The target is a KOW domain-containing protein from Bacteroidales.

Target sequence: MSVKKKESYKWFAIRVTYGREIKLKAYLDTIKTESFVPLKLTEIIRKGKTKKELLPAIRNLIFIHTNRSTLDILKKELESSIPIRYMIDKARKMPIIVPDDQMKHFIAISGAQDEQTLFLTHIAPVLRNGTRVRVVSGIFKGVEGTIVRIKRDRRIMVNIDGVIAVVSAHIHPSLLEKIDTL

Starting binder: MTEEEIEEIGRRILARMPEEYRREAGEEIKHAGVDVAADLQLEPFTPEELRELVEEIAREEIKDPRIREKFVEVAVEDFSEILRRRAEAAQ

Predicted structure:
């Protein structure tokens, strides 16, 4: 008797053509496929009035929580409407896959609808290798990342290697505890 | 780069294409150029990687093989210069 191998769901970093990531997310919601588009609260100004909207933080980026075979089928189906591409881990020459815990932390920070939230690419090794911390209370309780300092503010950074990092708003130092990575 | 800068790169590439190609596939050309620029914001590319990226995006977004080939030529040239300027500014 052969036991069917359960193909676990993973987070894939996906490029979407010409800013259609929000449209794609709406479609994926209708077919109950979990996805995430990093959004940034962005100030826009229309005749005399300031308004804030959630807009994509990085053009053409979506994360999709599925398995490889399902995503390959989806890619083929979307080819004529909203073409997508896998982001590739250049060292491994394979699709970038984000561990569920890391993605959970990223979603928690990036989804906080805060003007102080920053999205970074090409982060320096010193930032990637900073002190690991966990938030011990508040809205980010349980989030793990790396402590960073911006203009004397303590912040937590969650990095998705090869893709993007998100940096929180100021977090009071008493809410952070150092953690070991062994 | 800002959204405005990315859109301007797309327009610059479009302006360098032959007029008949602009008439036939102007939106495809502009969109492809914009999408290359957006990808270059995420990570550095070697010259070989840049050409591969441009070719992949062109296959997805530009239907006519003649226009695709010319787009790749123009886009690789423009984006190679952009990458060179970035490398110089980082020094």
């Amino acid at each position: 008797m052969s036991v069917k191998k359960k193909e676990s769901y993973k987070w894939f970093a996906i490029r979407v053509t010409y800013g259609r990531e929000i449209k794609l997310k709406a479609y994926l919601d209708t077919i109950k496929t979990e996805s995430f588009v990093p959004l940034k609260l962005t100030e826009i100004i229309r005749k005399g009035k300031t308004k804030k909207e959630l807009l994509p933080a990085i053009r053409n980026l979506i994360f999709i929580h599925t398995n490889r075979s399902t995503l390959d089928i989806l890619k083929k189906e979307l080819e004529s409407s909203i073409p997508i591409r896998y982001m590739i881990d250049k060292a491994r020459k394979m699709p970038i896959i984000v561990p569920d815990d890391q993605m959970k932390h990223f979603i928690a920070i990036s989804g906080a609808q805060d003007e102080q939230t920053l999205f970074l690419t090409h982060i320096a090794p010193v930032l990637r290798n900073g002190t690991r911390v966990r938030v011990v209370s508040g809205i980010f309780k349980g989030v793990e990342g790396t402590i960073v300092r911006i203009k004397r503010d303590r912040r937590i950074m969650v990095n998705i290697d090869g893709v993007i990092a998100v940096v929180s708003a100021h977090i009071h130092p008493s809410l952070l505890e150092k953690i070991d990575t062994l | 780069m800002t959204e405005e800068e990315i859109e301007e790169i797309g327009r610059r590439i479009l302006a360098r294409m032959p007029e008949e190609y602009r008439r036939e596939a102007g939106e495809e050309i502009k969109h492809a150029g914009v999408d290359v620029a957006a990808d270059l914001q995420l990570e550095p590319f070697t010259p070989e990687e840049l050409r591969e990226l441009v070719e992949e995006i062109a296959r997805e977004e530009i239907k006519d093989p003649r226009i695709r080939e010319k787009f790749v030529e123009v886009a690789v040239e423009d984006f190679s210069e952009i990458l060179r300027r970035r490398a110089e500014a980082a020094q």

All structures and effects on binding described here are computed predictions, not measurements.

## Mutant 1: D35A

Problem: Does D35A, in the binder's second helix, help or harm predicted binding?

Solution: It harms predicted binding severely. D35 rests against target T17 and hydrogen-bonds to target N60 and the backbone of Y18. Alanine's methyl group can make neither bond, which probably explains the loss.

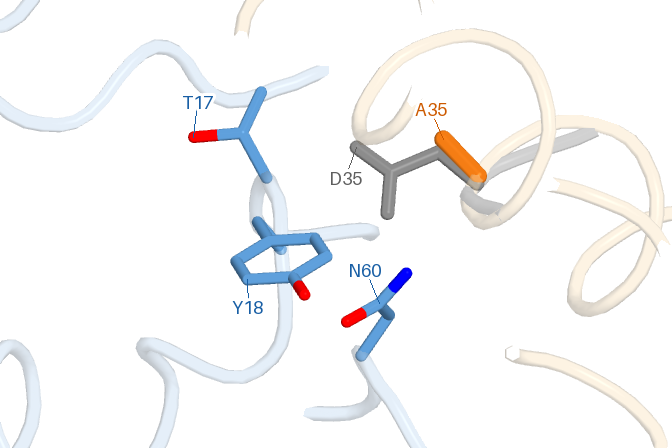
D35A overlaid on the earlier pose near target T17, Y18 and N60, with the old side chain gray, the new one orange and target residues blue. Each close-up shows one of several predicted models, with close polar atoms joined by dashes; the description keeps to bonds found in a majority of the models.

## Mutant 2: D35L

Problem: True or false: D35L boosts predicted affinity.

Solution: False; predicted affinity falls steeply. Leucine is closer to aspartate in size, yet the binder cannot be placed reliably. Bulk apparently cannot replace the hydrogen bonds to target Y18 and N60.

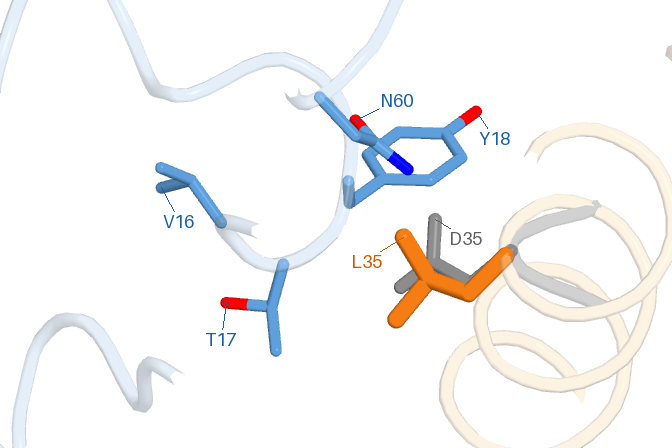
D35L overlaid on the earlier pose near target V16, T17, Y18 and N60.

## Mutant 3: D39Q

Problem: True or false: compared with the running best, D39Q changes predicted binding very little.

Solution: False; modelled binding deteriorates sharply. D39, in the binder's second helix, forms salt bridges with target R15 and R85. Glutamine is polar but neutral, so the likely cost is the charge that pairs with these arginines.

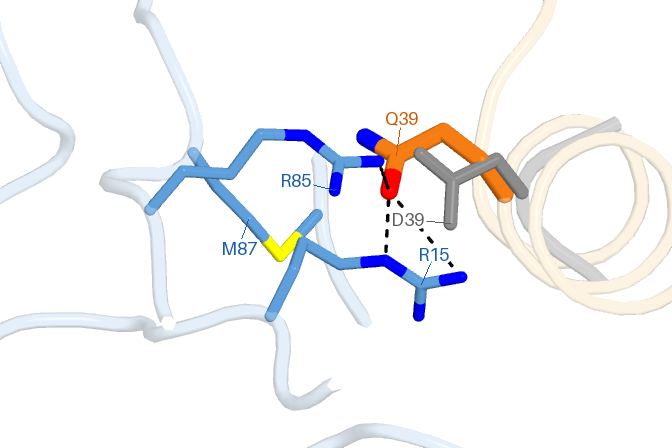
D39Q beside target R15, R85 and M87.

## Mutant 4: V34W

Problem: Say plainly whether V34W helps or harms modelled binding.

Solution: It harms modelled binding. V34, also in the binder's second helix, nestles against target Y18 and R59. Tryptophan may be too large there, though the mutant's placement is too uncertain to confirm that.

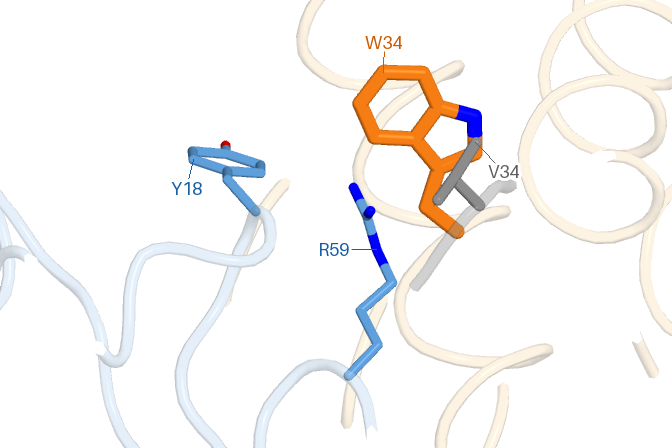
V34W beside target Y18 and R59.

## Mutant 5: E43Q

Problem: True or false: E43Q, in the loop after the binder's second helix, raises expected affinity.

Solution: True, expected affinity goes up. E43 forms a salt bridge with target K90 and a backbone hydrogen bond to H122. Q43 instead lies against target M87 and hydrogen-bonds to the backbone of G162. Nearby, binder L42 gains contact with target T121, while binder Q41 loses its backbone bond to that residue. The neutral amide seems to let the loop settle more favorably. E43Q joins the running best.

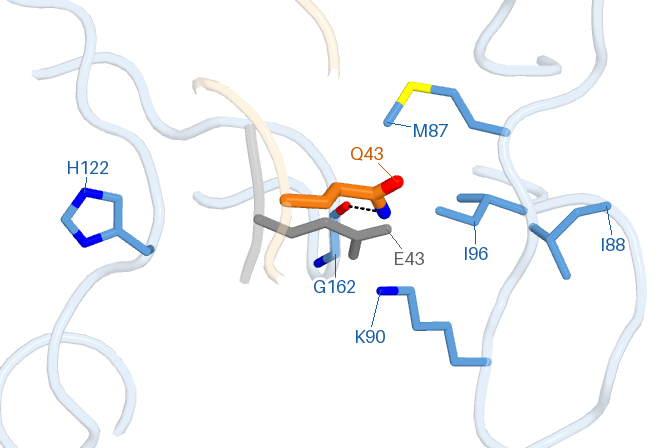
E43Q among target M87, K90, H122 and G162.

## Mutant 6: D39N

Problem: True or false: D39N leaves predicted binding close to that of the running best.

Solution: False; predicted binding is far weaker. Asparagine nearly matches aspartate's shape but lacks its charge. Together with D39Q, this suggests that target R15 and R85 need an acidic partner.

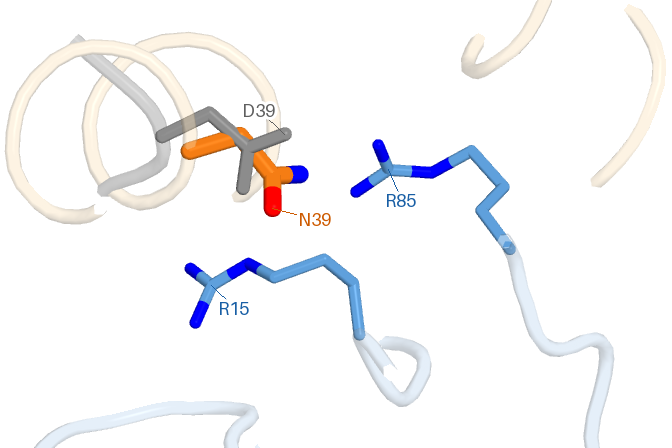
D39N overlaid on the earlier pose near target R15 and R85.

## Mutant 7: Q43V

Problem: Is Q43V expected to help or harm binding?

Solution: It is expected to harm it. Valine only grazes target M87 and cannot reproduce glutamine's hydrogen bond to G162, although neighboring binder residues gain contacts. Removing the original charge thus seems insufficient; reach and a polar tip probably matter too.

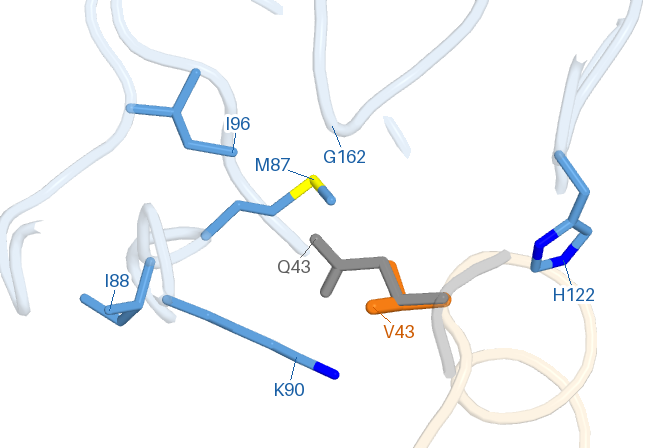
Q43V among target M87, K90, H122 and G162.

## Mutant 8: P44I

Problem: True or false: P44I increases computed affinity.

Solution: False; computed affinity stays about level. In the binder's loop, P44 hydrogen-bonds through its backbone to target K90. Isoleucine loses that bond and merely brushes target K90 and H122, while binder F45 gains contact with K90. These changes may cancel, and the running best keeps proline.

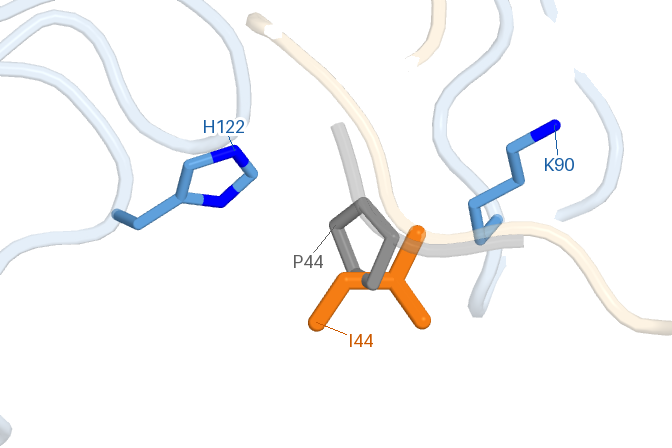
P44I beside target K90 and H122.

## Mutant 9: D35I

Problem: True or false: relative to the running best, D35I makes little difference to modelled binding.

Solution: False; modelled binding worsens greatly. Like alanine and leucine, isoleucine has no side-chain atoms that can hydrogen-bond to target N60 or the Y18 backbone. That shared shortcoming is the likeliest cause.

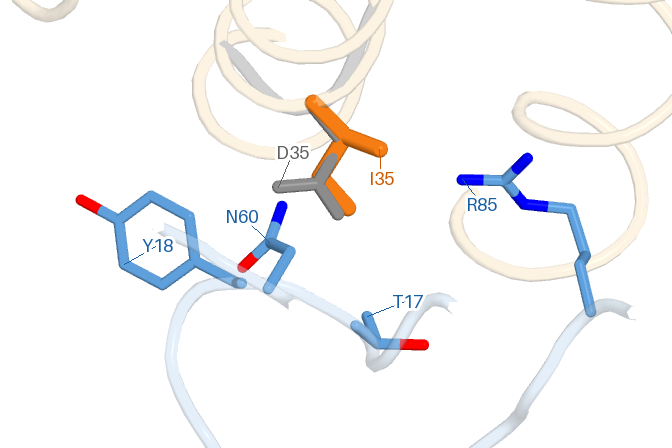
D35I overlaid on the earlier pose near target T17, Y18, N60 and R85.

## Mutant 10: E60H

Problem: Does E60H, in the binder's third helix, help or harm predicted binding?

Solution: It helps predicted binding. Binder E60 forms salt bridges with target K75 and R85. Histidine gives these up, stays against target P83 and hydrogen-bonds to E79. Binder D39 and L42 also gain packing with target R15 and I58, respectively. Histidine may suit the acidic E79 better than another acid does. E60H is carried forward.

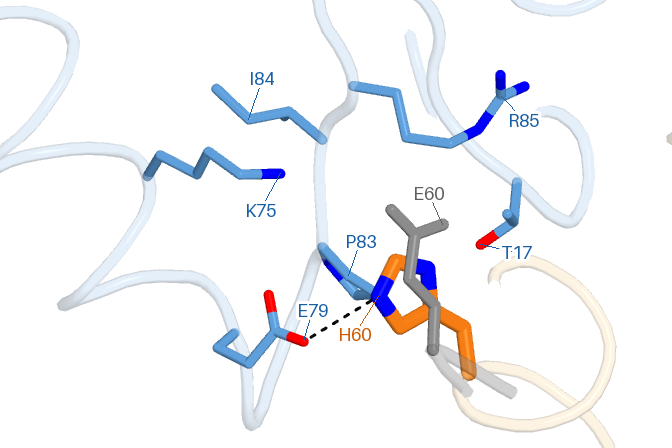
E60H among target K75, E79, P83 and R85.

## Mutant 11: E49D

Problem: True or false: E49D boosts modelled affinity.

Solution: False; modelled affinity goes down. E49, in the binder's third helix, both lies along target K90 and pairs with its charge. The shorter aspartate keeps only the salt bridge, and binder Q43 loses a bond it now makes to the backbone of target I88. Length appears to matter even with charge preserved.

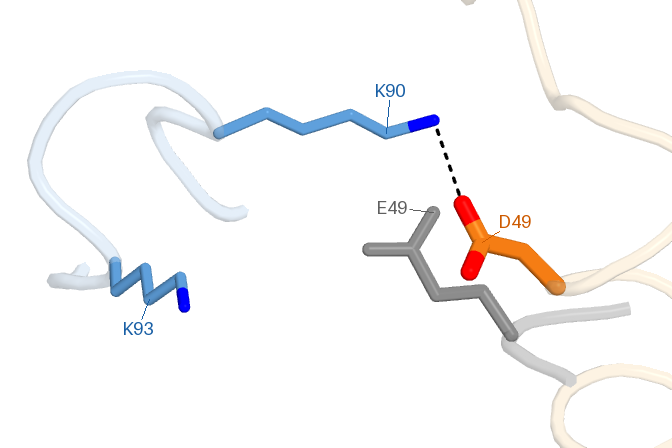
E49D beside target K90 and K93.

## Mutant 12: F45Q

Problem: True or false: compared with the running best, F45Q hardly alters computed binding.

Solution: False; computed binding deteriorates. Either residue at this loop position only skims target K90, so direct contacts explain little. However, binder E49 loses its packing against K90, suggesting that phenylalanine helps hold this region in shape.

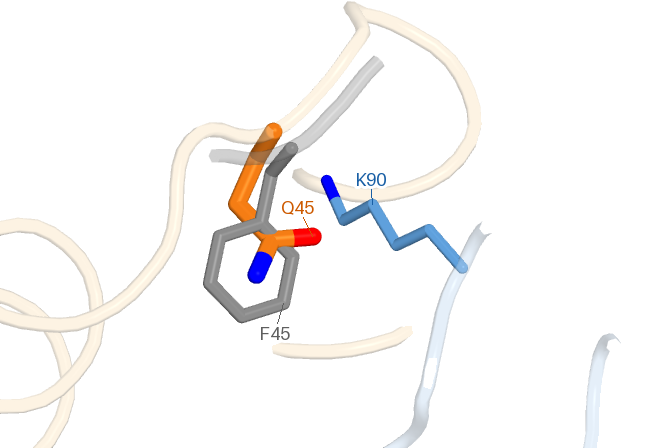
F45Q beside target K90.

## Mutant 13: H31V

Problem: Say whether H31V, in the binder's second helix, helps or harms predicted binding.

Solution: It harms predicted binding. Both residues touch target Y18, so the contacts leave the result unexplained. Histidine's flat ring may meet the tyrosine better, and β-branched valine generally suits helices poorly.

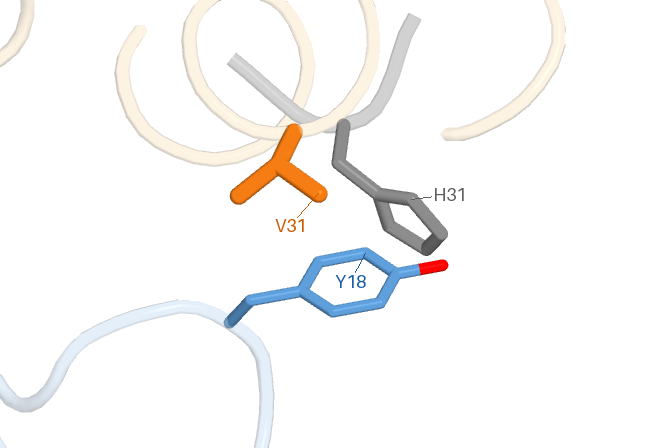
H31V beside target Y18.

## Mutant 14: L42Y

Problem: True or false: L42Y raises predicted affinity.

Solution: False; predicted affinity drops. L42 ends the binder's second helix among target R15, I58, M87 and T121. Tyrosine keeps these contacts, reaches target V163 and adds hydrogen bonds to R15 and, through its backbone, H122. But binder Q43 loses its hold on target M87 and I88, so the larger ring may displace the adjoining loop.

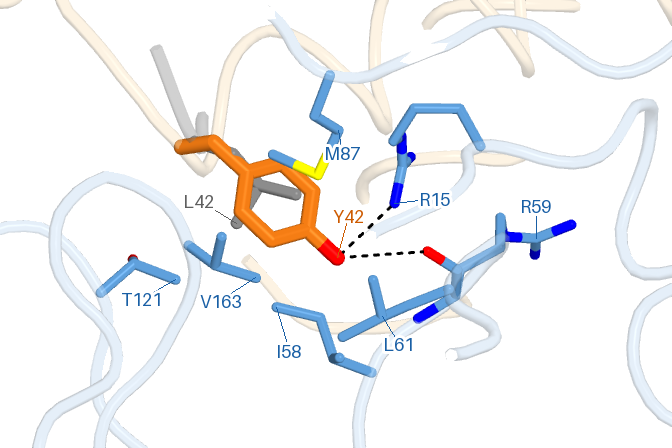
L42Y among target R15, I58, M87, T121 and V163.

## Mutant 15: L42S

Problem: True or false: with L42S, expected binding stays near that of the running best.

Solution: False; expected binding weakens. Serine hydrogen-bonds to target R15 but forfeits leucine's packing with R15, I58, M87 and T121. A small polar group probably leaves this partly hydrophobic site underfilled.

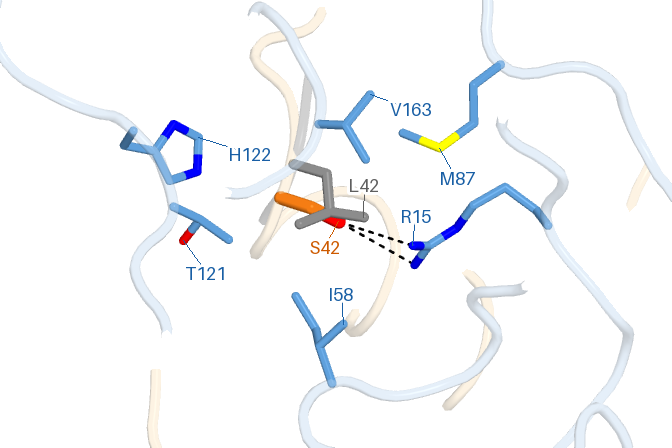
L42S among target R15, I58, M87 and T121.

## Mutant 16: P44D

Problem: Does P44D help or harm computed binding?

Solution: It helps computed binding. In the running best, P44 has only a glancing contact with target K90. D44 restores the backbone hydrogen bond to it, and R86, in the binder's fourth helix, gains a bond to target H122. A more flexible loop and a negative charge near the lysine may both contribute, although D44 forms no salt bridge. P44D is kept.

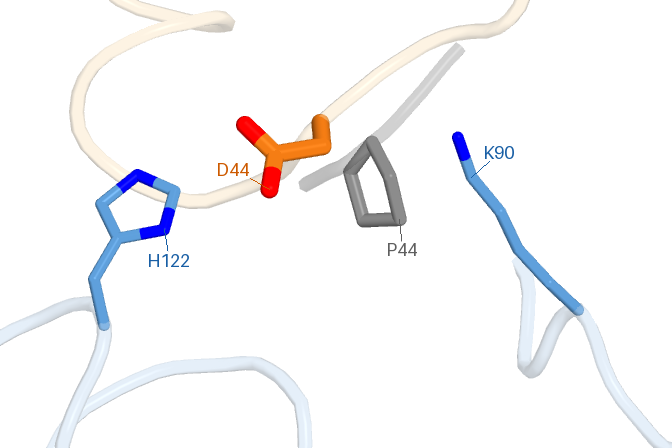
P44D beside target K90 and H122.

## Mutant 17: E56W

Problem: True or false: E56W, in the binder's third helix, boosts expected affinity.

Solution: False; expected affinity is about unchanged. Tryptophan stays against target R85 and trades a salt bridge with K75 for packing with T17, P83 and I84. Other contacts shift both ways: target Y18, for example, gains packing from binder E61 but loses it from binder V34 and D35. Gains and losses seem to balance, and the mutation is not kept.

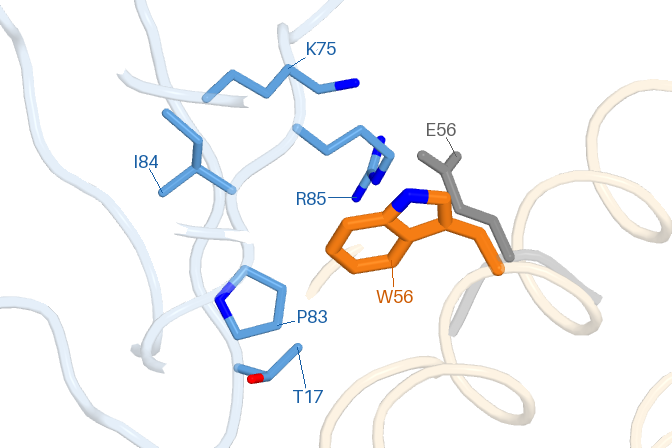
E56W among target T17, K75, P83, I84 and R85.

## What the predictions favor

The best design overall carries E43Q, P44D and E60H. It is predicted to bind far better than the start, and its interface is modelled with confidence.

Final binder: MTEEEIEEIGRRILARMPEEYRREAGEEIKHAGVDVAADLQLQDFTPEELRELVEEIARHEIKDPRIREKFVEVAVEDFSEILRRRAEAAQ

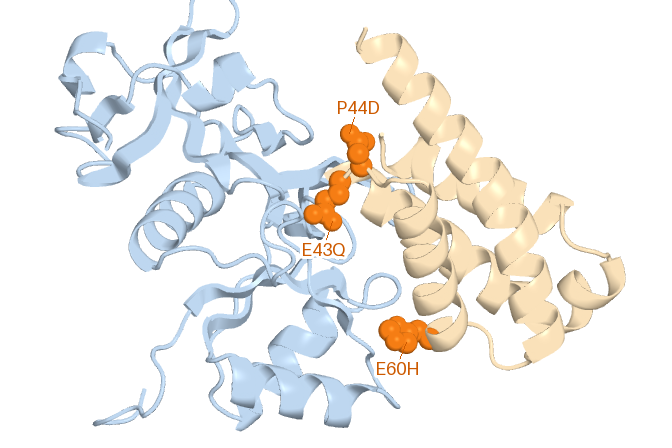
The final complex, with the target pale blue, the binder pale orange and the side chains changed by E43Q, P44D and E60H as orange spheres.

The predictions rest most heavily on the binder's second helix. They favor D35 for hydrogen bonds to target Y18 and N60, and D39 for salt bridges with target R15 and R85. Nonpolar residues at 35 and neutral amides at 39 are the costliest changes tried. Around these anchors, they prefer histidine to valine at 31, valine to bulky tryptophan at 34, and medium-sized, hydrophobic leucine to tyrosine or serine at 42.

In the binder's loop and third helix, they favor a long neutral amide at 43, aspartate at 44, phenylalanine at 45, glutamate's full reach at 49 toward target K90, and histidine at 60 facing target E79. Position 56 tolerates either glutamate or tryptophan. The mutations to avoid here are those that shorten the side chain at 43 or 49, or swap the ring at 45 for an amide.